# Reshaping a minibinder for an MPN domain-containing protein

The surface this binder covers is largely hydrophobic: a loop rich in phenylalanine, proline and isoleucine, a neighboring helix and parts of nearby strands, with a few charged and polar residues alongside. It belongs to an MPN domain-containing protein from Mycoplasmatota.

Target sequence: MGCVLWLIEMIKTSNKNTYNLVEVRLTRKKRLFPFDIPILTPGAAGKFFQTMISHKDREVLCAIGMDMKGYITYYEVIHIGTLSQSIIHPREVFKASILSNSNAIIIAHNHPSGDVSPSNNDRHATKRIMEAGELIGIDLIDHLIIAEDRYYSIKENKTYYNERKENE

Starting minibinder, 87 residues: GVRMRYVTKDGRRAAEVEVELQGYTLVAFLYFDDDDELSTARVFRRDASDLNPADQVEIASDVDPTLYLGYLAMVTGADIKPPKARQ

Structure prediction before any mutation:
Amino acid sequence: MGCVLWLIEMIKTSNKNTYNLVEVRLTRKKRLFPFDIPILTPGAAGKFFQTMISHKDREVLCAIGMDMKGYITYYEVIHIGTLSQSIIHPREVFKASILSNSNAIIIAHNHPSGDVSPSNNDRHATKRIMEAGELIGIDLIDHLIIAEDRYYSIKENKTYYNERKENE
Amino acid sequence: GVRMRYVTKDGRRAAEVEVELQGYTLVAFLYFDDDDELSTARVFRRDASDLNPADQVEIASDVDPTLYLGYLAMVTGADIKPPKARQ
Repeated sequence: MGCVLWLIEMIKTSNKNTYNLVEVRLTRKKRLFPFDIPILTPGAAGKFFQTMISHKDREVLCAIGMDMKGYITYYEVIHIGTLSQSIIHPREVFKASILSNSNAIIIAHNHPSGDVSPSNNDRHATKRIMEAGELIGIDLIDHLIIAEDRYYSIKENKTYYNERKENE
Repeated sequence: GVRMRYVTKDGRRAAEVEVELQGYTLVAFLYFDDDDELSTARVFRRDASDLNPADQVEIASDVDPTLYLGYLAMVTGADIKPPKARQ
């Protein structure tokens, strides 16, 4: 079982009564990846997000969802640019996870400076997202802060450094 | 480990990404578009028992190149950066 891409179409109509009609459809696309491997370790997510966003010159907030078996259900870039508490909002964070029938999510953002220390805003936003997830039944596994040579796990309150060897 | 090099594949500029796993090798071609951005990928598998590279089998097409690399980093634990086009 691989990842699938969900396409949501909203059909908007107008008539003399000026009402909007929307229709939500789920469209399963072919697998995005040749891997049929669940997320096995906390460090696996860190490596994934480092590849996706550690090199970006702006802050990028993104997420992956997982099903009950641990397979990735989606990847989403939620926002590009300076992050604020209004941007890290439960409605926007969970939208794709709800539509993809995900069981859990991991969110991440990068600090282009390389300093992965979480701000008070990062911590407060993480708590709000976690509490919202508990209410809706989609767990927030972690919020990672990403740099090229390290990442910080907010849940574990710990920095993980990439390994360097003499011949690297 | 993960090995990358620049190639021409199907008449297009590409980065070839190769990784040896337990019992097989994955080979991906990450294509650059005219704006020098990664646009798509084709992924092939070559089993260790195959002695001829021409026997590799395409297992995925129209793959997001950066997303493929993210998954590869997850699976292997390698530090992987998406390649940039050469001029």

The binder's helix supplies most of the contacts, its strands meet the target loop at P34 and F35, and its tail reaches target K47 and E148. All structures and binding changes here are computed predictions, with nothing measured in the lab. Each trial mutates the best design so far, called the baseline, and is compared with it.

## The binder helix against the target helix

Trial 1 is G70A/Y71Q. Binder G70 only grazes target F48, T51 and M52, while binder Y71 lies against C3, F33, F35, F48 and I72. The modeled complex suggests that the pair leaves binding about the same, so the baseline stays. A70 now rests on all three target helix residues, but Q71 keeps only F33 and F35. A gain at one position may offset a loss at the other.

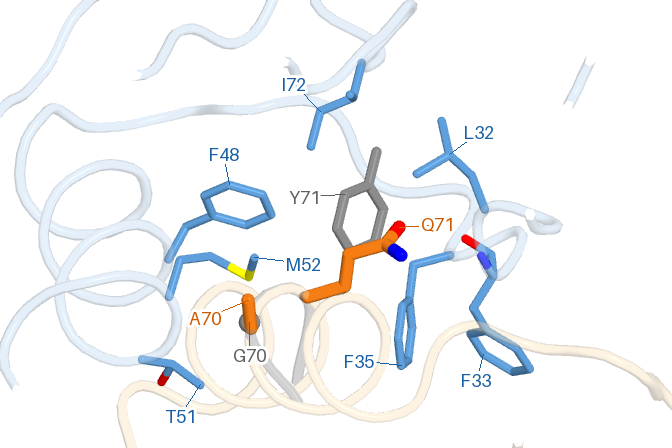
G70A and Y71Q near target F33, F35, F48, T51 and M52, with old side chains in gray, new ones in orange and target residues in blue. The close-ups each come from a single predicted structure, whose polar contacts are dashed; the description keeps to bonds found in a majority of the models.

Trial 2 makes S61T/L67N/M74Q. Binder S61 has no consistent partner, L67 touches target F48 and Y75, and M74 sits among target I39, A44, F48 and I72. Once these mutations are introduced, predicted binding becomes far weaker, and no reliable pose emerges. Putting polar amides against such an oily surface is the likely cost.

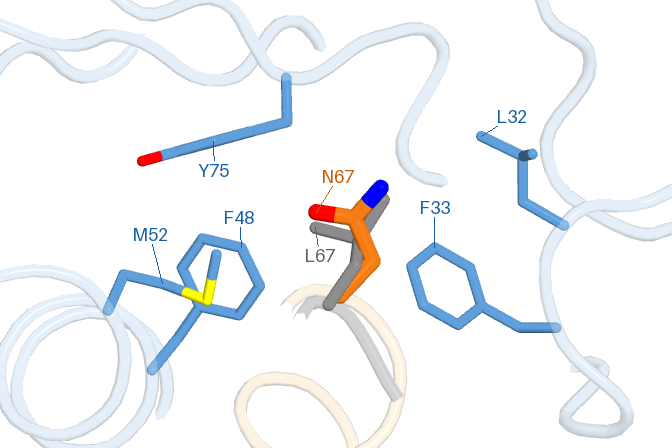
L67N, overlaid on the baseline pose, near target F33, F48, M52 and Y75.

Trial 3 is T66V/G70A. Binder T66 touches target M52, and G70 again barely reaches the target helix. This variant is predicted to be a stronger binder, and both mutations enter the baseline. V66 keeps the M52 contact, while A70 settles against target F48, T51 and M52. Both add nonpolar surface, and alanine suits a helix better than glycine, so either or both could be responsible.

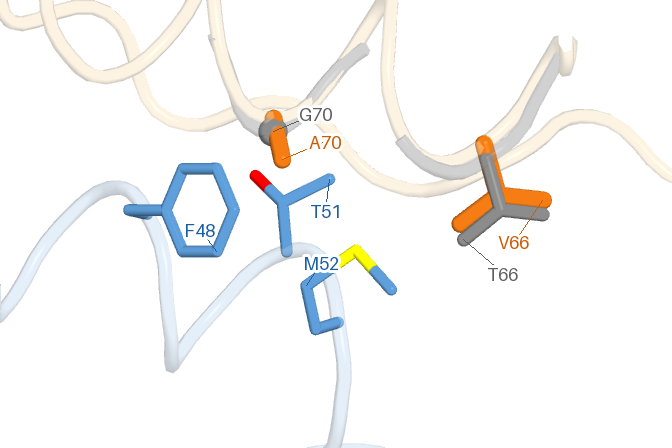
T66V and G70A beside target F48, T51 and M52.

Trial 4 makes Y68H/A70M. Binder Y68 leans on target P34, and A70 on F48, T51 and M52. Predicted binding is far worse than the baseline's, and the binder cannot be placed with confidence. Methionine may be too long for the space alanine fills, though the more polar histidine could also contribute.

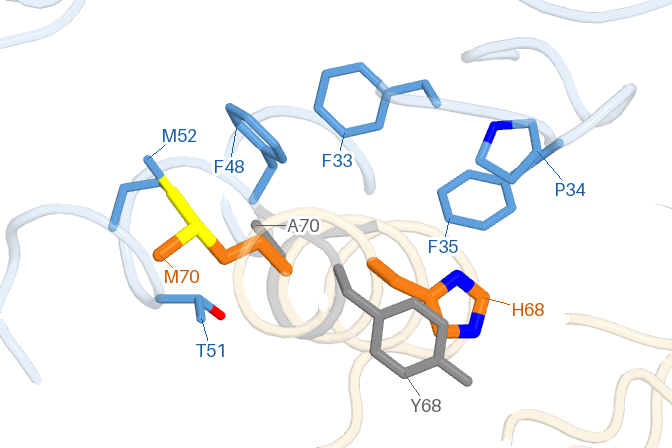
Y68H and A70M with target P34, F35, F48, T51 and M52.

Trial 5, A70V/P82T, changes the same alanine along with binder P82, a tail residue touching target T51 and H55. Modeling suggests that this greatly loosens binding, leaving no dependable pose. Valine branches close to the backbone and may crowd the target helix, but its effect cannot be separated from the loss of the proline.

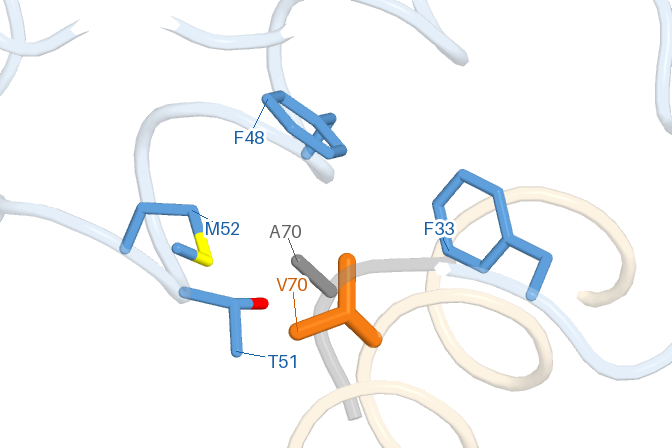
A70V facing target F33, F48, T51 and M52.

## The hydrophobic pocket and its surroundings

Trial 6 is L26F/M74W. Binder L26, on a strand, touches target P34 and F35, while M74 points into a pocket formed by target I37, I39, A44, F48 and I72. With these mutations the design becomes a tighter binder in the prediction, and both are carried forward.

W74 gives up I37 but reaches target A45, I64, M66 and I106, and hydrogen bonds to the backbone of T41. Binder F26 lies against target F35 and I37. Elsewhere, binder L21 and Q22 pick up target I37 as V75 loses it, binder A60 meets P34, and the salt bridge from binder K81 to E148 disappears. Fuller occupation of the pocket is a plausible explanation, although F26 may share the credit.

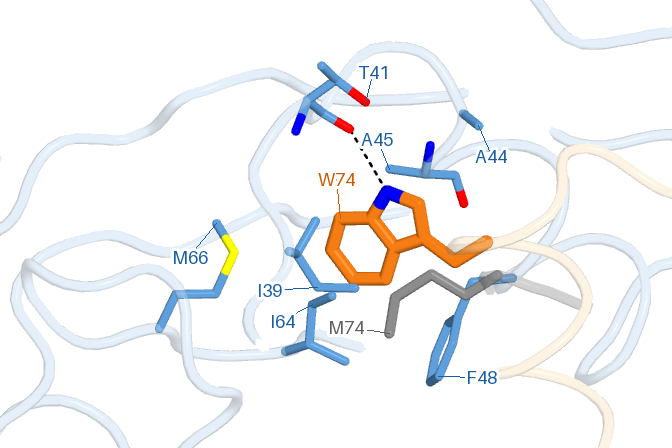
M74W among target I39, T41, A44, A45, F48, I64 and M66.

Trial 7 makes A60Q/Y71V. Binder A60 touches target P34. Binder Y71 contacts F33, F35, I39 and I72 and hydrogen bonds to the backbone of target I37. The variant is predicted to be a much weaker binder, with no trustworthy pose. Valine has neither tyrosine's reach nor its hydroxyl, and glutamine may fit poorly beside the proline.

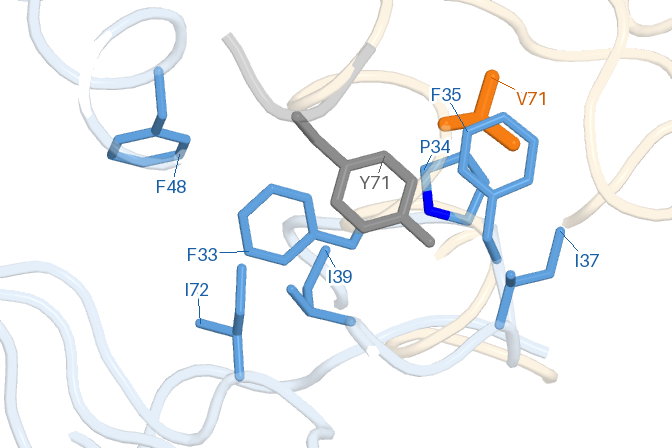
Y71V, overlaid on the baseline pose, near target F33, F35, I37 and I39.

Trial 8 is L67H/A70E. Binder L67 now lies against target L32, F33, F48, M52 and Y75, and A70 shares F48 and M52 with it. Expected binding falls far below the baseline's, and the binder's position is uncertain. Burying a charge beside a newly polar neighbor is probably expensive on this patch.

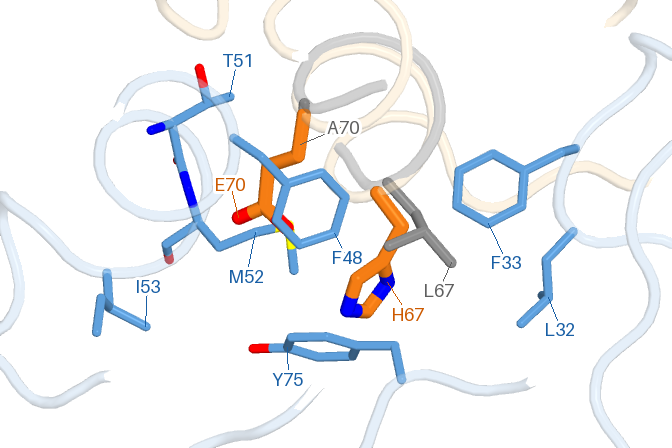
L67H and A70E, overlaid on the baseline pose, near target F33, F48, T51, M52 and Y75.

## The edges of the site

Trial 9 makes Q22E/F26Y/K81R. Binder Q22 touches target I37, F26 touches F35 and I37, and K81 currently has no stable partner. The modeled complex suggests tighter binding, so all three join the baseline.

R81 forms a salt bridge with target E148 and hydrogen bonds to its backbone and to S54. Binder E22 stays on I37, Y26 keeps only F35, and the backbone of binder G77 gains a hydrogen bond to target K47. Arginine's ability to engage several partners at once may explain the gain, though it is not tested alone.

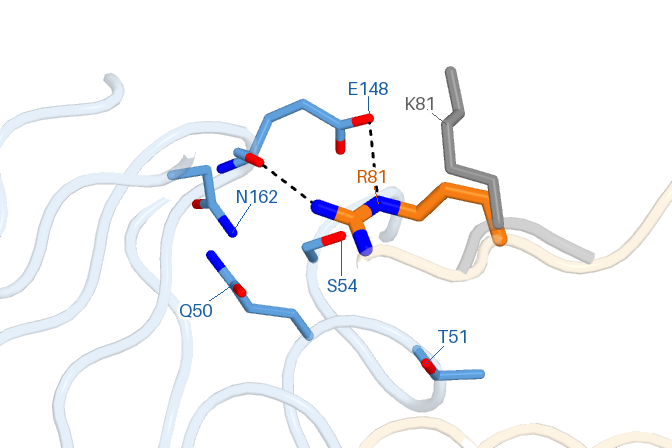
K81R near target S54, E148 and N162.

## Along the binder helix and its flanking loops

Trial 10 is D64E/L69Q/W74Y. Binder D64 makes no lasting contact, L69 brushes target T51, and W74 fills the pocket. Once these are introduced, predicted binding becomes far weaker, without a credible pose. Tyrosine may fill the pocket less well and strand its hydroxyl among nonpolar groups, but the other mutations could matter too.

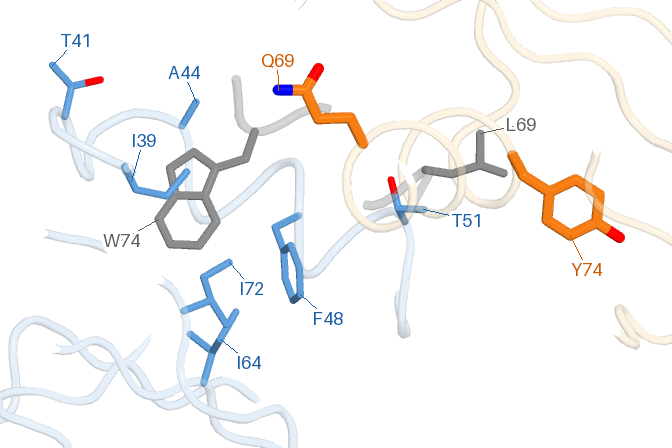
W74Y and L69Q, overlaid on the baseline pose, near target I39, T41, F48, T51 and I64.

Trial 11 makes Y26L/Y71Q/A73R. Binder Y26 touches target F35, Y71 holds the target loop from F33 to I39, and A73 touches target K47. The variant is modeled as a much weaker binder.

Q71 trades the backbone hydrogen bond at target I37 for one at L32 and loses I39. L26 keeps F35, and R73 adds hydrogen bonds to target Q50 and T51. Meanwhile, binder E22 leaves I37, and binder D79 loses its salt bridge to K47 and hydrogen bond to N162. The new bonds apparently fail to repay those losses.

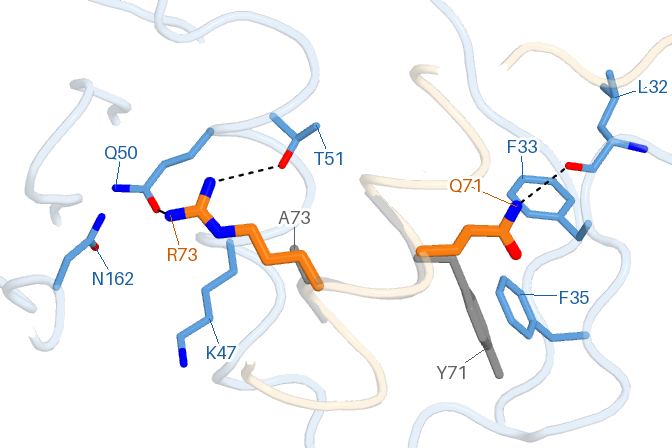
Y71Q and A73R with target L32, F33, F35, K47, Q50 and T51.

Trial 12, Y71R/D79V, replaces that same tyrosine and the binder aspartate paired with target K47 and N162. Predicted binding is far worse than the baseline's. R71 preserves the loop contacts and adds target I72, but V79 touches K47 and N162 without polar bonds. Binder L67 also loses F48, and R81 loses S54. The thinner polar network may be responsible, as may a positive charge among hydrophobic residues.

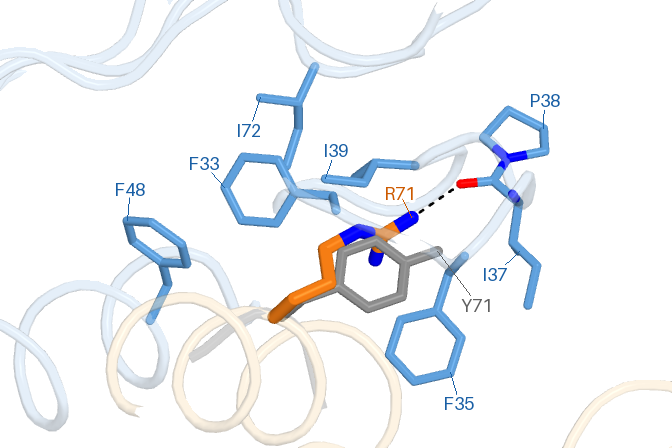
Y71R beside target F33, F35, I37, I39 and I72.

Trial 13 is L67Q/W74F. Binder L67 touches target F33, F48, M52 and Y75, while W74 spans the pocket and bonds to target T41. The modeled complex suggests looser binding. Q67 retains only M52. F74 keeps most pocket contacts but loses target M66 and the hydrogen bond, and binder D79 loses its salt bridge. Reduced packing at both mutated positions probably contributes.

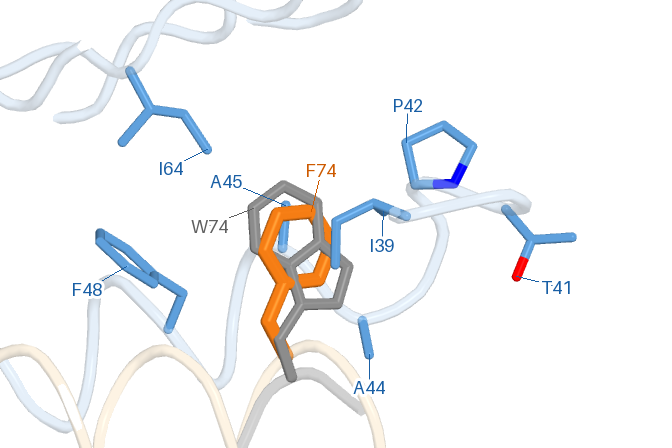
W74F among target I39, T41, P42, A44, F48 and I64.

Trial 14 makes V63Q/V66L/A70P. Binder V63 skims target R31, L32 and P34, V66 touches M52, and A70 faces the target helix. With these mutations, expected binding becomes far weaker and no clear pose is found. Proline lacks the backbone NH that a helix relies on, making it the likeliest cause.

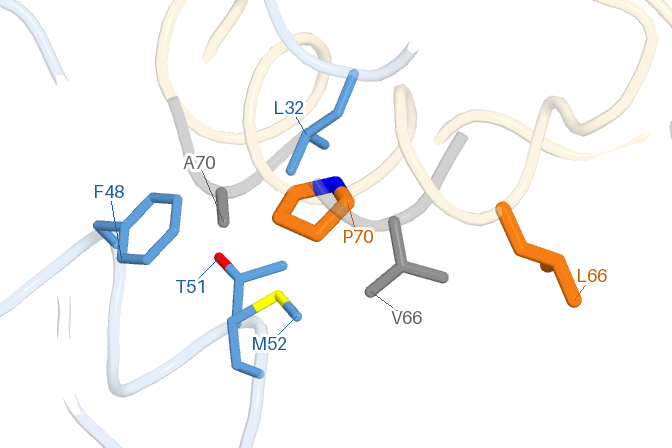
V66L and A70P near target L32, F48, T51 and M52.

Trial 15 is E22Q/Y68F/W74Q. Binder E22 touches target I37, Y68 covers P34 and F35, and W74 occupies the pocket. The variant is predicted to be a weaker binder. Q74 hydrogen bonds to the backbone of target I37 and P38, but its packing shrinks to I39, A44 and F48. Binder F68 shifts to F33 and F35, and Q22 scarcely reaches I37. The added hydrogen bonds seem a poor substitute for a filled pocket.

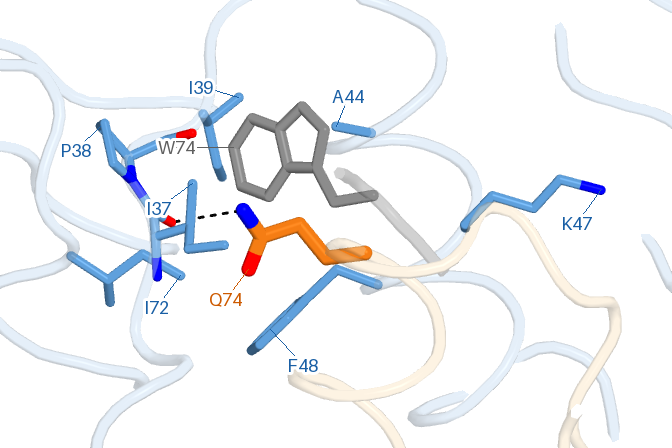
W74Q near target I37, P38, I39, A44 and F48.

## The whole interface

The best design is the one from trial 9. It carries Q22E/L26Y/T66V/G70A/M74W/K81R, has a confidently modeled interface, and is predicted to bind far better than the start.

Final sequence: GVRMRYVTKDGRRAAEVEVELEGYTYVAFLYFDDDDELSTARVFRRDASDLNPADQVEIASDVDPVLYLAYLAWVTGADIRPPKARQ

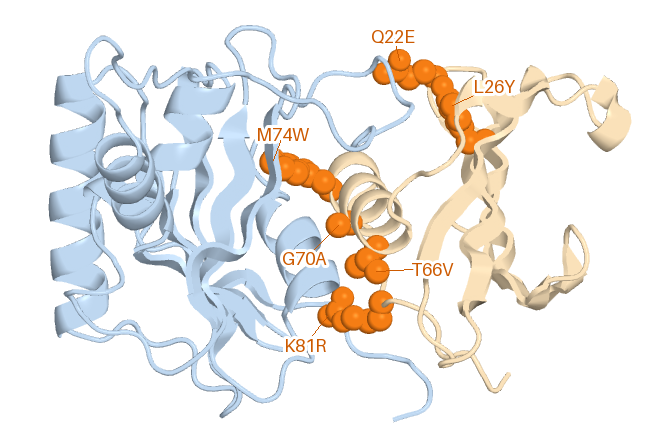
The final complex, with the target in pale blue, the binder in pale orange and side chains that differ from the start as orange spheres.

Because mutations always come in groups, each position's preference is an inference. The predictions favor a hydrophobic binder helix with tryptophan at 74, filling the pocket and bonding to the backbone of target T41. They favor a small alanine at 70 against target F48, T51 and M52, supported by nonpolar V66 and L67, and tyrosine at 71 along the target loop. In the tail, they favor aspartate at 79 and arginine at 81, opposite target K47 and E148.

They disfavor designs with anything larger than alanine at binder position 70, polar residues at 67, or smaller replacements for the tryptophan. Replacing Y71 at best breaks even, and new hydrogen bonds do not appear worth the loss of hydrophobic packing or an existing salt bridge.